Designing a minibinder against a Zeta toxin domain-containing protein

Our target is a bacterial Zeta toxin domain-containing protein, possibly just one domain of it: MQLIIFTGLQASGKSTFYKEYFYKLHLRINLDMLKTRHRESLIFSACIESKTKCVIDNTNMSKTDRARYIQQAKTAGFSIISYYFETDLQSTLVRNNLRSGKEKIPEKGVAATLKRLEIPSLDEGFDEIYKVKILGNNEFSIQLIDIKEERNEI

We start from this minibinder: GTEEFFEVLEQFKDAYFSAMDSGILTVDITDEIIEKYANKAVAAVAKNGLTEDDIYEVFYRLADKYEDDFADRHSRETFADLEDDVMAKVRAQ

Folding the sequences together gives this model.
Amino acid sequence: MQLIIFTGLQASGKSTFYKEYFYKLHLRINLDMLKTRHRESLIFSACIESKTKCVIDNTNMSKTDRARYIQQAKTAGFSIISYYFETDLQSTLVRNNLRSGKEKIPEKGVAATLKRLEIPSLDEGFDEIYKVKILGNNEFSIQLIDIKEERNEI
Amino acid sequence: GTEEFFEVLEQFKDAYFSAMDSGILTVDITDEIIEKYANKAVAAVAKNGLTEDDIYEVFYRLADKYEDDFADRHSRETFADLEDDVMAKVRAQ
Repeated sequence: MQLIIFTGLQASGKSTFYKEYFYKLHLRINLDMLKTRHRESLIFSACIESKTKCVIDNTNMSKTDRARYIQQAKTAGFSIISYYFETDLQSTLVRNNLRSGKEKIPEKGVAATLKRLEIPSLDEGFDEIYKVKILGNNEFSIQLIDIKEERNEI
Repeated sequence: GTEEFFEVLEQFKDAYFSAMDSGILTVDITDEIIEKYANKAVAAVAKNGLTEDDIYEVFYRLADKYEDDFADRHSRETFADLEDDVMAKVRAQ
């Protein structure tokens, strides 16, 4: 039972990262496809009840954004893992300018979303927190930046 | 009656994108727009005796009608934040 929560702006590599690392075993939950919070809530609850591994692929910039998923998953015994994507404004705008059509986002929307950023921390209930950087050519750098200590006897 | 509630959500859409297009959109202005239209929406819910299922249906209807307007992730998540605020306020009544 594993819940993955992404944090990062649009064009930060979240969807590509999902396809490379989680596509086979984790159901993808995001508002781009689900459109409303109610649809998202129904699908997320079904994953928790069925013990289905899932990834929350939204921006999830604030602690409040992430909290909507964490308590229900913890109560059900899920491990909860954060992947924090590089979210500086200039890098995001550069990548956004390479997009076309409806995938390209307004710059004012990007800046507003970035100002809501609260860096993920273990006190939210995460067991592990990773930082992800785009290296190019569909490659990523993944660095463990925090981990909840659990004492297990050998 | 769900039309009054639906019209309030359309007013939110227009105010949000007007602020974005005018280049004045900030975190504080976005939060003010959400709060203003959540309060108006809750008043329409109460006035028309709408259930939670009615509210969900109207949000589905707006999401479908304006799919292109909310195509980018940031705008879609702002619309979702309005839905959260409306539901929180309705349940607090």

None of these binders has been made or tested, so every structure and outcome is a prediction.

Our first design makes the replacement G23D in a binder loop, where the glycine only grazes the target's K108. Taken alone, G23D is predicted to bind about as tightly as the starting sequence, our reference. The aspartate rests against K108 without forming a salt bridge, and the binder's R76 loses a hydrogen bond to the target's backbone. We keep the glycine.

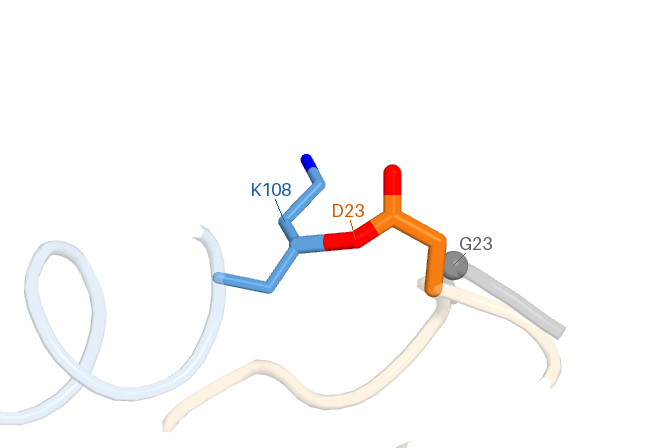
G23D beside the target's K108, with the old residue in gray, the new one in orange and the target in blue. Each close-up shows one of several predicted models, with close polar atoms joined by dashes; the text follows the consensus of the predictions, so the two can differ.

Next come D64E, E67Q and A80D. The binder's D64 has no steady partner, E67 forms a salt bridge with the target's K35, and A80 lies against the target's L31 and R37. The sequence containing these replacements is predicted to bind far more loosely. The model cannot place it reliably, so we have no new contacts to read. Losing a salt bridge or crowding a charge into alanine's space could be responsible, and the reference stands.

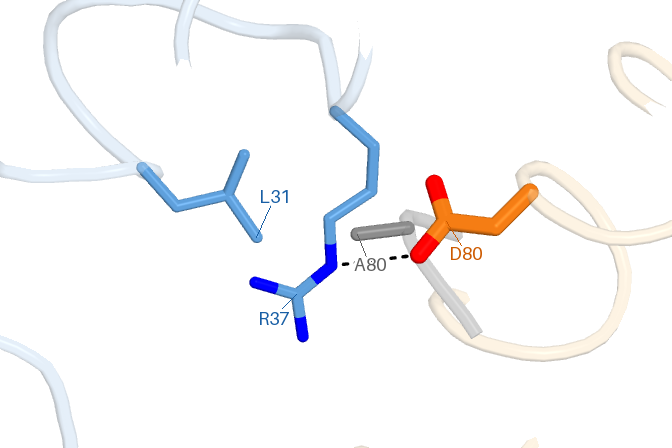
A80D with the target's L31 and R37.

Now consider F59I, A63Q and F79K. All three original residues brush the target's T36, and A63 and F79 also brush its K35. Per the model, this combination probably impairs recognition severely, and we leave it behind. Again there is no trustworthy arrangement of the complex. These hydrophobic residues may support the binder's own fold, though that is an inference.

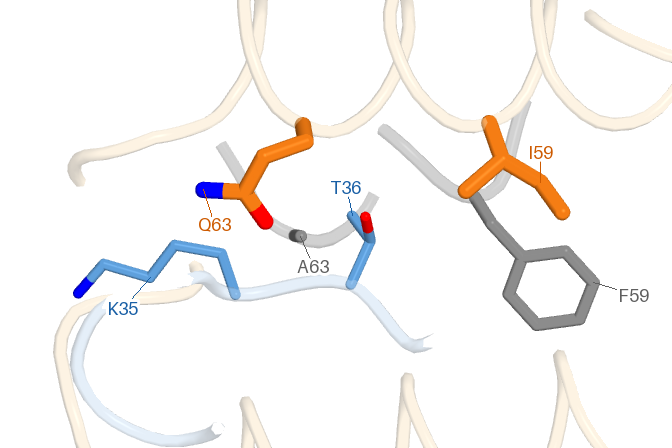
A63Q and F59I with the target's K35 and T36.

R73E reverses a charge on the binder's fourth helix. The arginine touches the target's Q10 and T59 and forms salt bridges with its D32 and D57, while sitting near its positive K14 and R28. In this model, R73E appears to leave the binder better at binding. The glutamate pairs with K14 and hydrogen-bonds to the backbone of T59. Turning repulsion into attraction there seems to outweigh the lost bridges and the nearby negative charge of D57. This design becomes the reference.

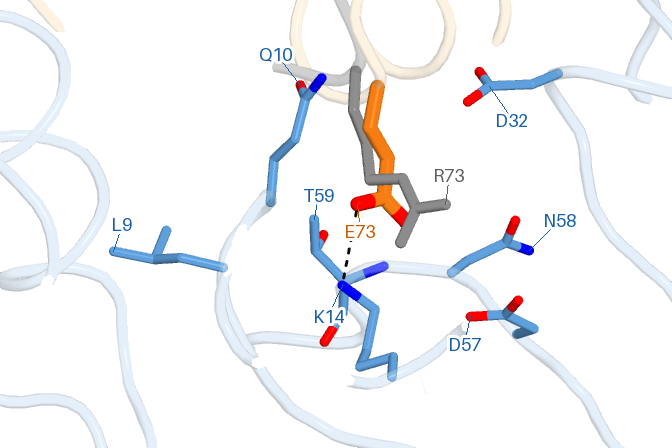
R73E among the target's Q10, K14, D32, D57 and T59.

On that background we try Y60W, E73L and E77N. The binder's Y60 lies against the target's K35, T36 and R39, E73 pairs with the target's K14, and E77 hydrogen-bonds to the target's T59. With these replacements, the predicted affinity falls sharply. Tryptophan still meets the target, but leucine cannot form the salt bridge, and asparagine loses the bonds to T59. Those polar losses are a plausible cause, although we cannot separate them. The reference holds.

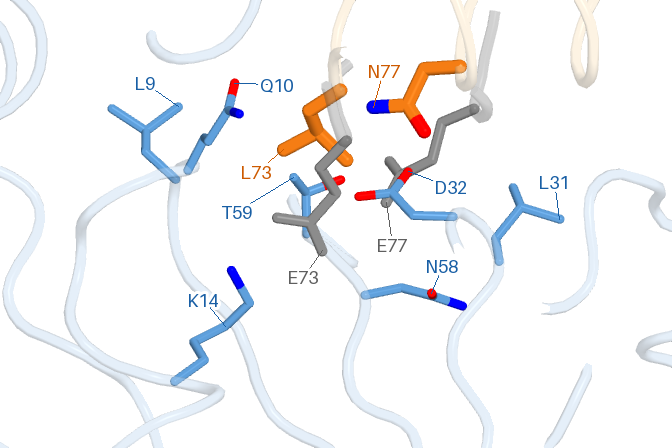
E73L and E77N with target residues including Q10, K14 and T59.

Our next design combines Y60D, H74F and D81Y. The binder's Y60 sits as before, H74 nestles against the target's L9, I105 and T113, and D81 forms a salt bridge with the target's R37. Taken as a whole, this variant is predicted to bind more tightly than the reference.

The new D60 hydrogen-bonds to the target's T36 and H38 and pairs with its R39, while the binder's D64 gains salt bridges to the target's K35 and R39. F74 settles against the target's G109 and A112. Y81 gives up its salt bridge but hydrogen-bonds to the target's D65. An acid probably suits the basic patch, and a neutral hydroxyl the acidic neighbor, but no single replacement can claim the credit. All three join R73E in the new reference.

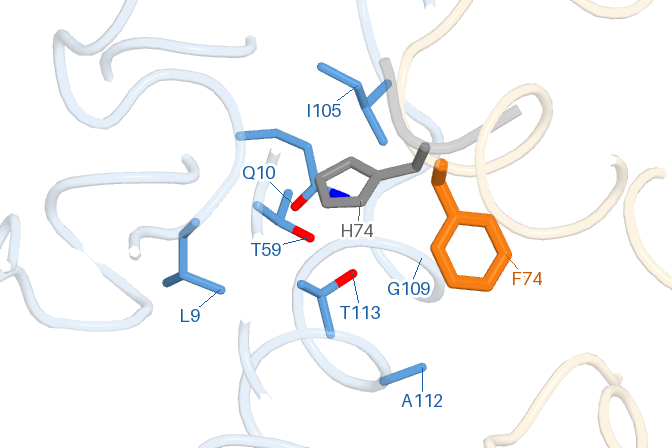
H74F among the target's L9, I105, G109, A112 and T113.

Y56N shrinks a residue on the binder's third helix that leans on the target's H38. The sequence containing Y56N is expected to bind with about unchanged tightness. Asparagine still reaches H38, suggesting that this contact does not need a ring. We stay with tyrosine.

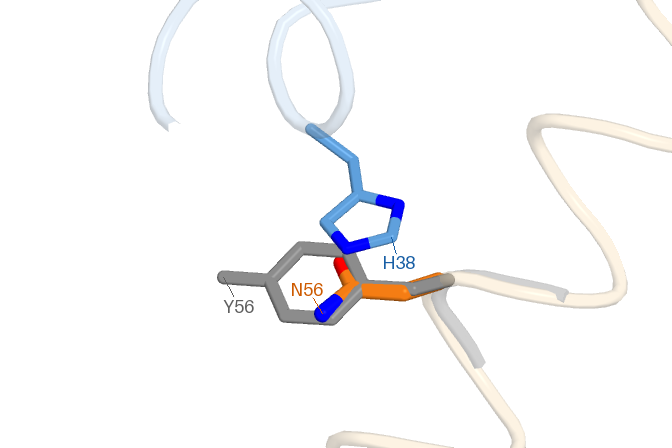
Y56N beside the target's H38.

A19F enlarges a residue on the binder's first helix that has no lasting contact with the target. Per the model, A19F probably leaves recognition intact. Phenylalanine finds no partner either, which would explain why the bulk adds nothing, and we do not carry it forward.

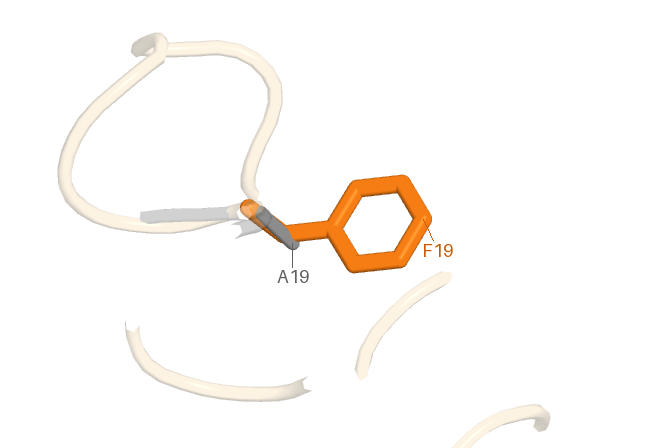
A19F, with no target residue near enough to be drawn.

D72N removes a charge from a binder loop that skims the target's D32, K102 and K104 through P106. In this model, it appears to leave the binder no better or worse at binding. Asparagine hydrogen-bonds to the backbone of the target's K102 and touches its E103 and I105. The contacts do not explain why this brings no gain. The reference keeps D72.

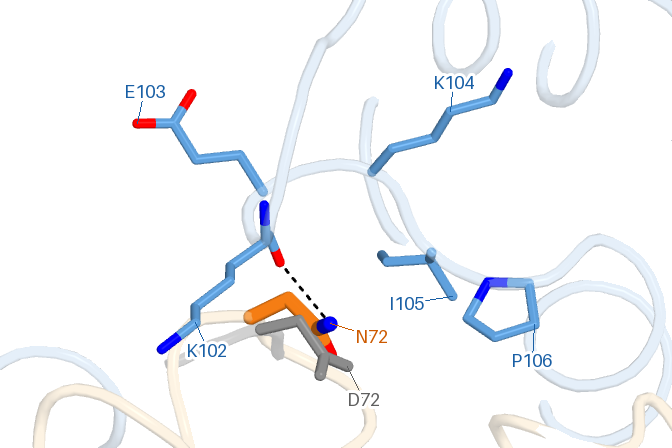
D72N along the target's K102 through P106.

Now take E73S, R76K and D84F. The binder's E73 pairs with the target's K14, R76 touches the target's L31 and hydrogen-bonds to its K35 backbone, and D84 forms salt bridges with the target's R37 and R68. With these replacements, the computed affinity drops steeply. Serine and phenylalanine hardly reach the target, and lysine shifts to the target's D32 without the backbone bond. Shedding several polar anchors together is the likely cost, and we keep none of these changes.

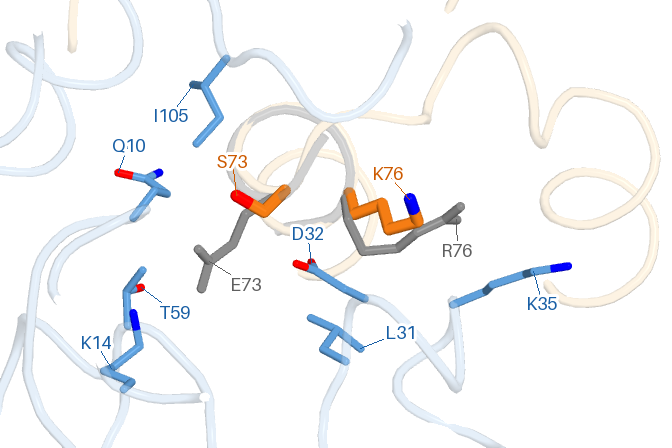
E73S and R76K with target residues including K14, L31, D32 and K35.

F74Y adds a hydroxyl to the binder ring that covers the target's G109 and A112. Taken alone, this variant may well bind as tightly as the reference, the prediction says. Tyrosine covers the same residues, so the ring seems to matter more than the hydroxyl. Phenylalanine stays.

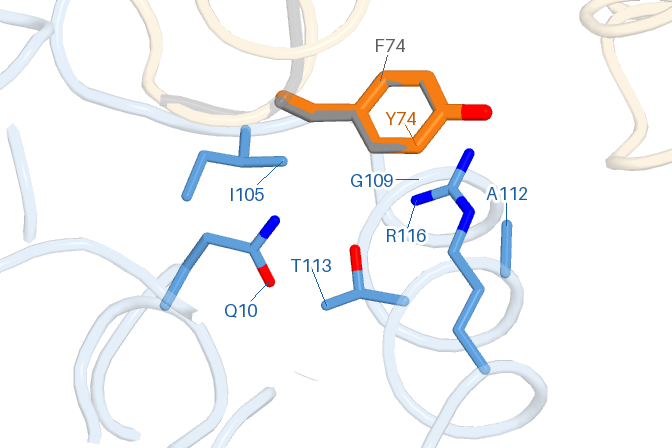
F74Y with target residues including G109 and A112.

D84M replaces the binder aspartate that pairs with the target's R37 and R68. The sequence containing D84M is predicted to bind more loosely. Methionine touches both arginines but can form a salt bridge with neither. Because this is a lone replacement, we have good grounds to infer that the charge matters here, and we retain D84.

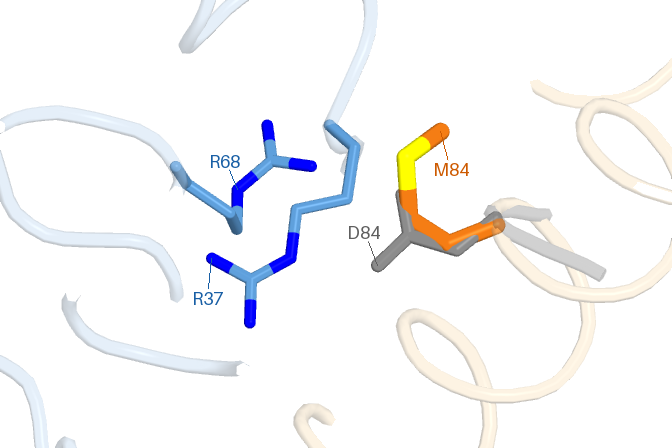
D84M with the target's R37 and R68.

F79Y alters a binder residue in only glancing contact with the target's K35 and T36. Per the model, recognition probably remains as it was. Tyrosine is just as peripheral, and it presumably preserves whatever the ring does within the binder. The reference is unchanged.

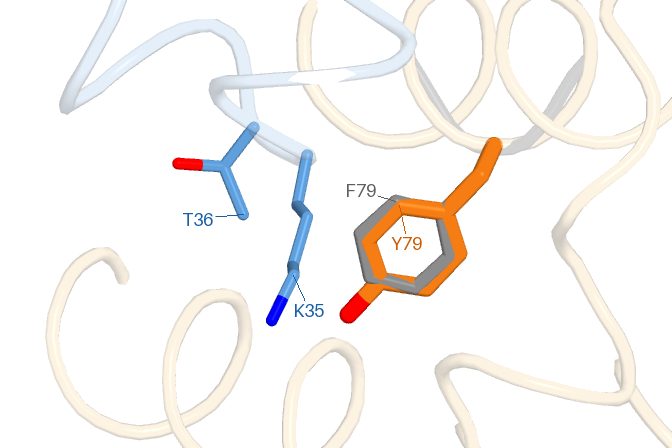
F79Y near the target's K35 and T36.

We turn to F59N, E73H and Y81Q. The binder's F59 grazes the target's T36, E73 pairs with the target's K14, and Y81 hydrogen-bonds to the target's D65. In this model, the combination appears to leave the binder far worse at binding. Histidine hydrogen-bonds to the target's Q10 and D32 but loses the K14 bridge, and glutamine has no steady partner. The binder's D31 also loses a salt bridge to the target's R116. These losses may all contribute, as may a polar residue at position 59, so we set the design aside.

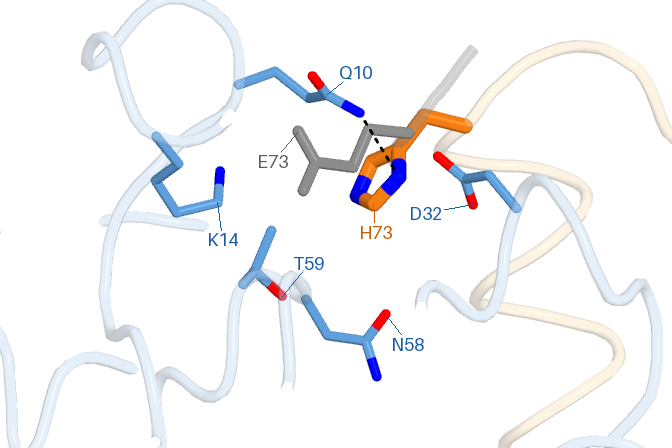
E73H among the target's Q10, K14, D32, N58 and T59.

Another design brings together L25I, E67H and E83Y. The binder's L25 brushes the target's K108, E67 pairs with the target's K35, and E83 hydrogen-bonds to the target's backbone at R37 and H38. With these replacements, the modelled affinity falls. Isoleucine behaves much like leucine, but K35 loses its salt bridges to binder positions 64 and 67, and tyrosine lies against R37 and H38 without the hydrogen bonds. Mere contact seems a poor substitute for these polar links, and the reference remains.

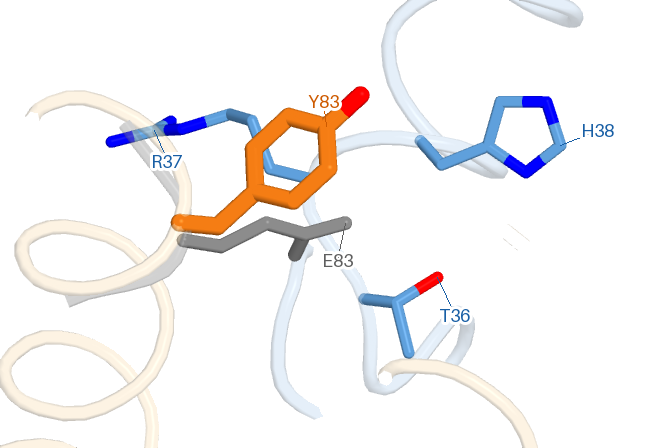
E83Y with the target's T36, R37 and H38.

Now we combine D72N, F79L and Y81D. The binder's D72 and F79 touch the target only lightly, while Y81 hydrogen-bonds to the target's D65. Taken together, these replacements are predicted to loosen binding relative to the reference, and we drop them. Aspartate regains the bridge to the target's R37 but sits near the like charge of D65. Elsewhere, the binder's D31 and D60 lose their links to the target's R116 and H38, respectively. Since D72N alone makes little difference, suspicion falls on Y81D or on losing the ring at position 79.

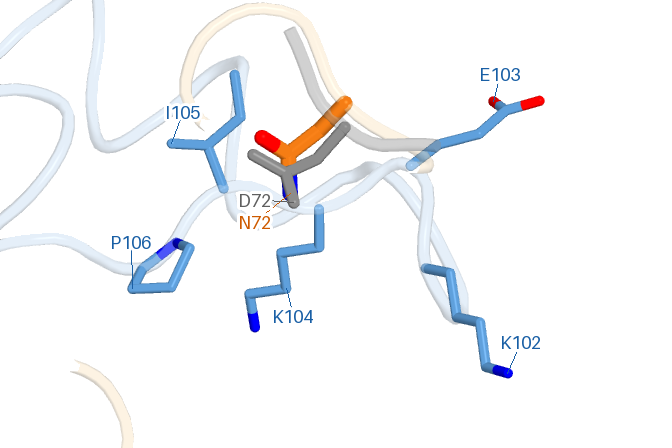
D72N beside the target's K102, E103, K104, I105 and P106.

The best design overall therefore carries Y60D, R73E, H74F and D81Y, and is predicted to bind far better than the start, with a confidently modelled interface: GTEEFFEVLEQFKDAYFSAMDSGILTVDITDEIIEKYANKAVAAVAKNGLTEDDIYEVFDRLADKYEDDFADEFSRETFAYLEDDVMAKVRAQ

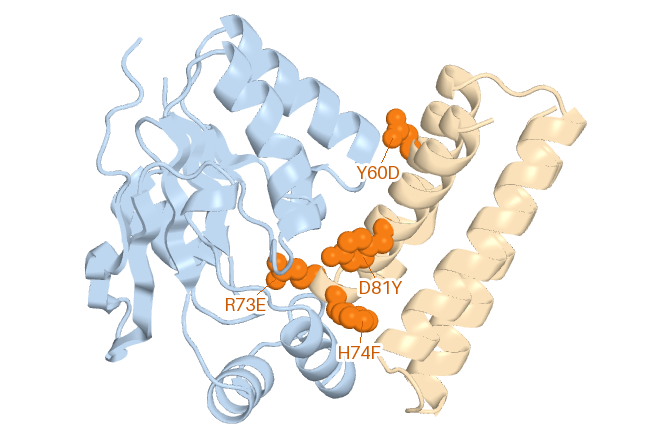
The whole final complex, with the target in pale blue, the binder in pale orange and the side chains that differ from the start as orange spheres.

So what does this target want? The predictions favor acidic side chains along the binder's third and fourth helices, facing a largely basic surface. The clearest cases are glutamate at 73 for the target's K14 and aspartate at 84 for its R37 and R68. With less certainty, because they change only in groups, the predictions favor acids at 60, 64 and 67 for the target's K35 and R39, and the binder's R76, E77 and E83 for hydrogen bonds to the target's backbone. The same caution applies to phenylalanine or tyrosine at 74, over the target's G109 and A112, and to tyrosine at 81, beside its D65.

The single replacements at binder positions 19, 23, 56 and 72 make little predicted difference. What the predictions discourage is trading the anchoring acids for neutral side chains, even ones that still touch the target. More tentatively, they favor keeping alanine at 63 and 80 and aromatic rings at 59 and 79.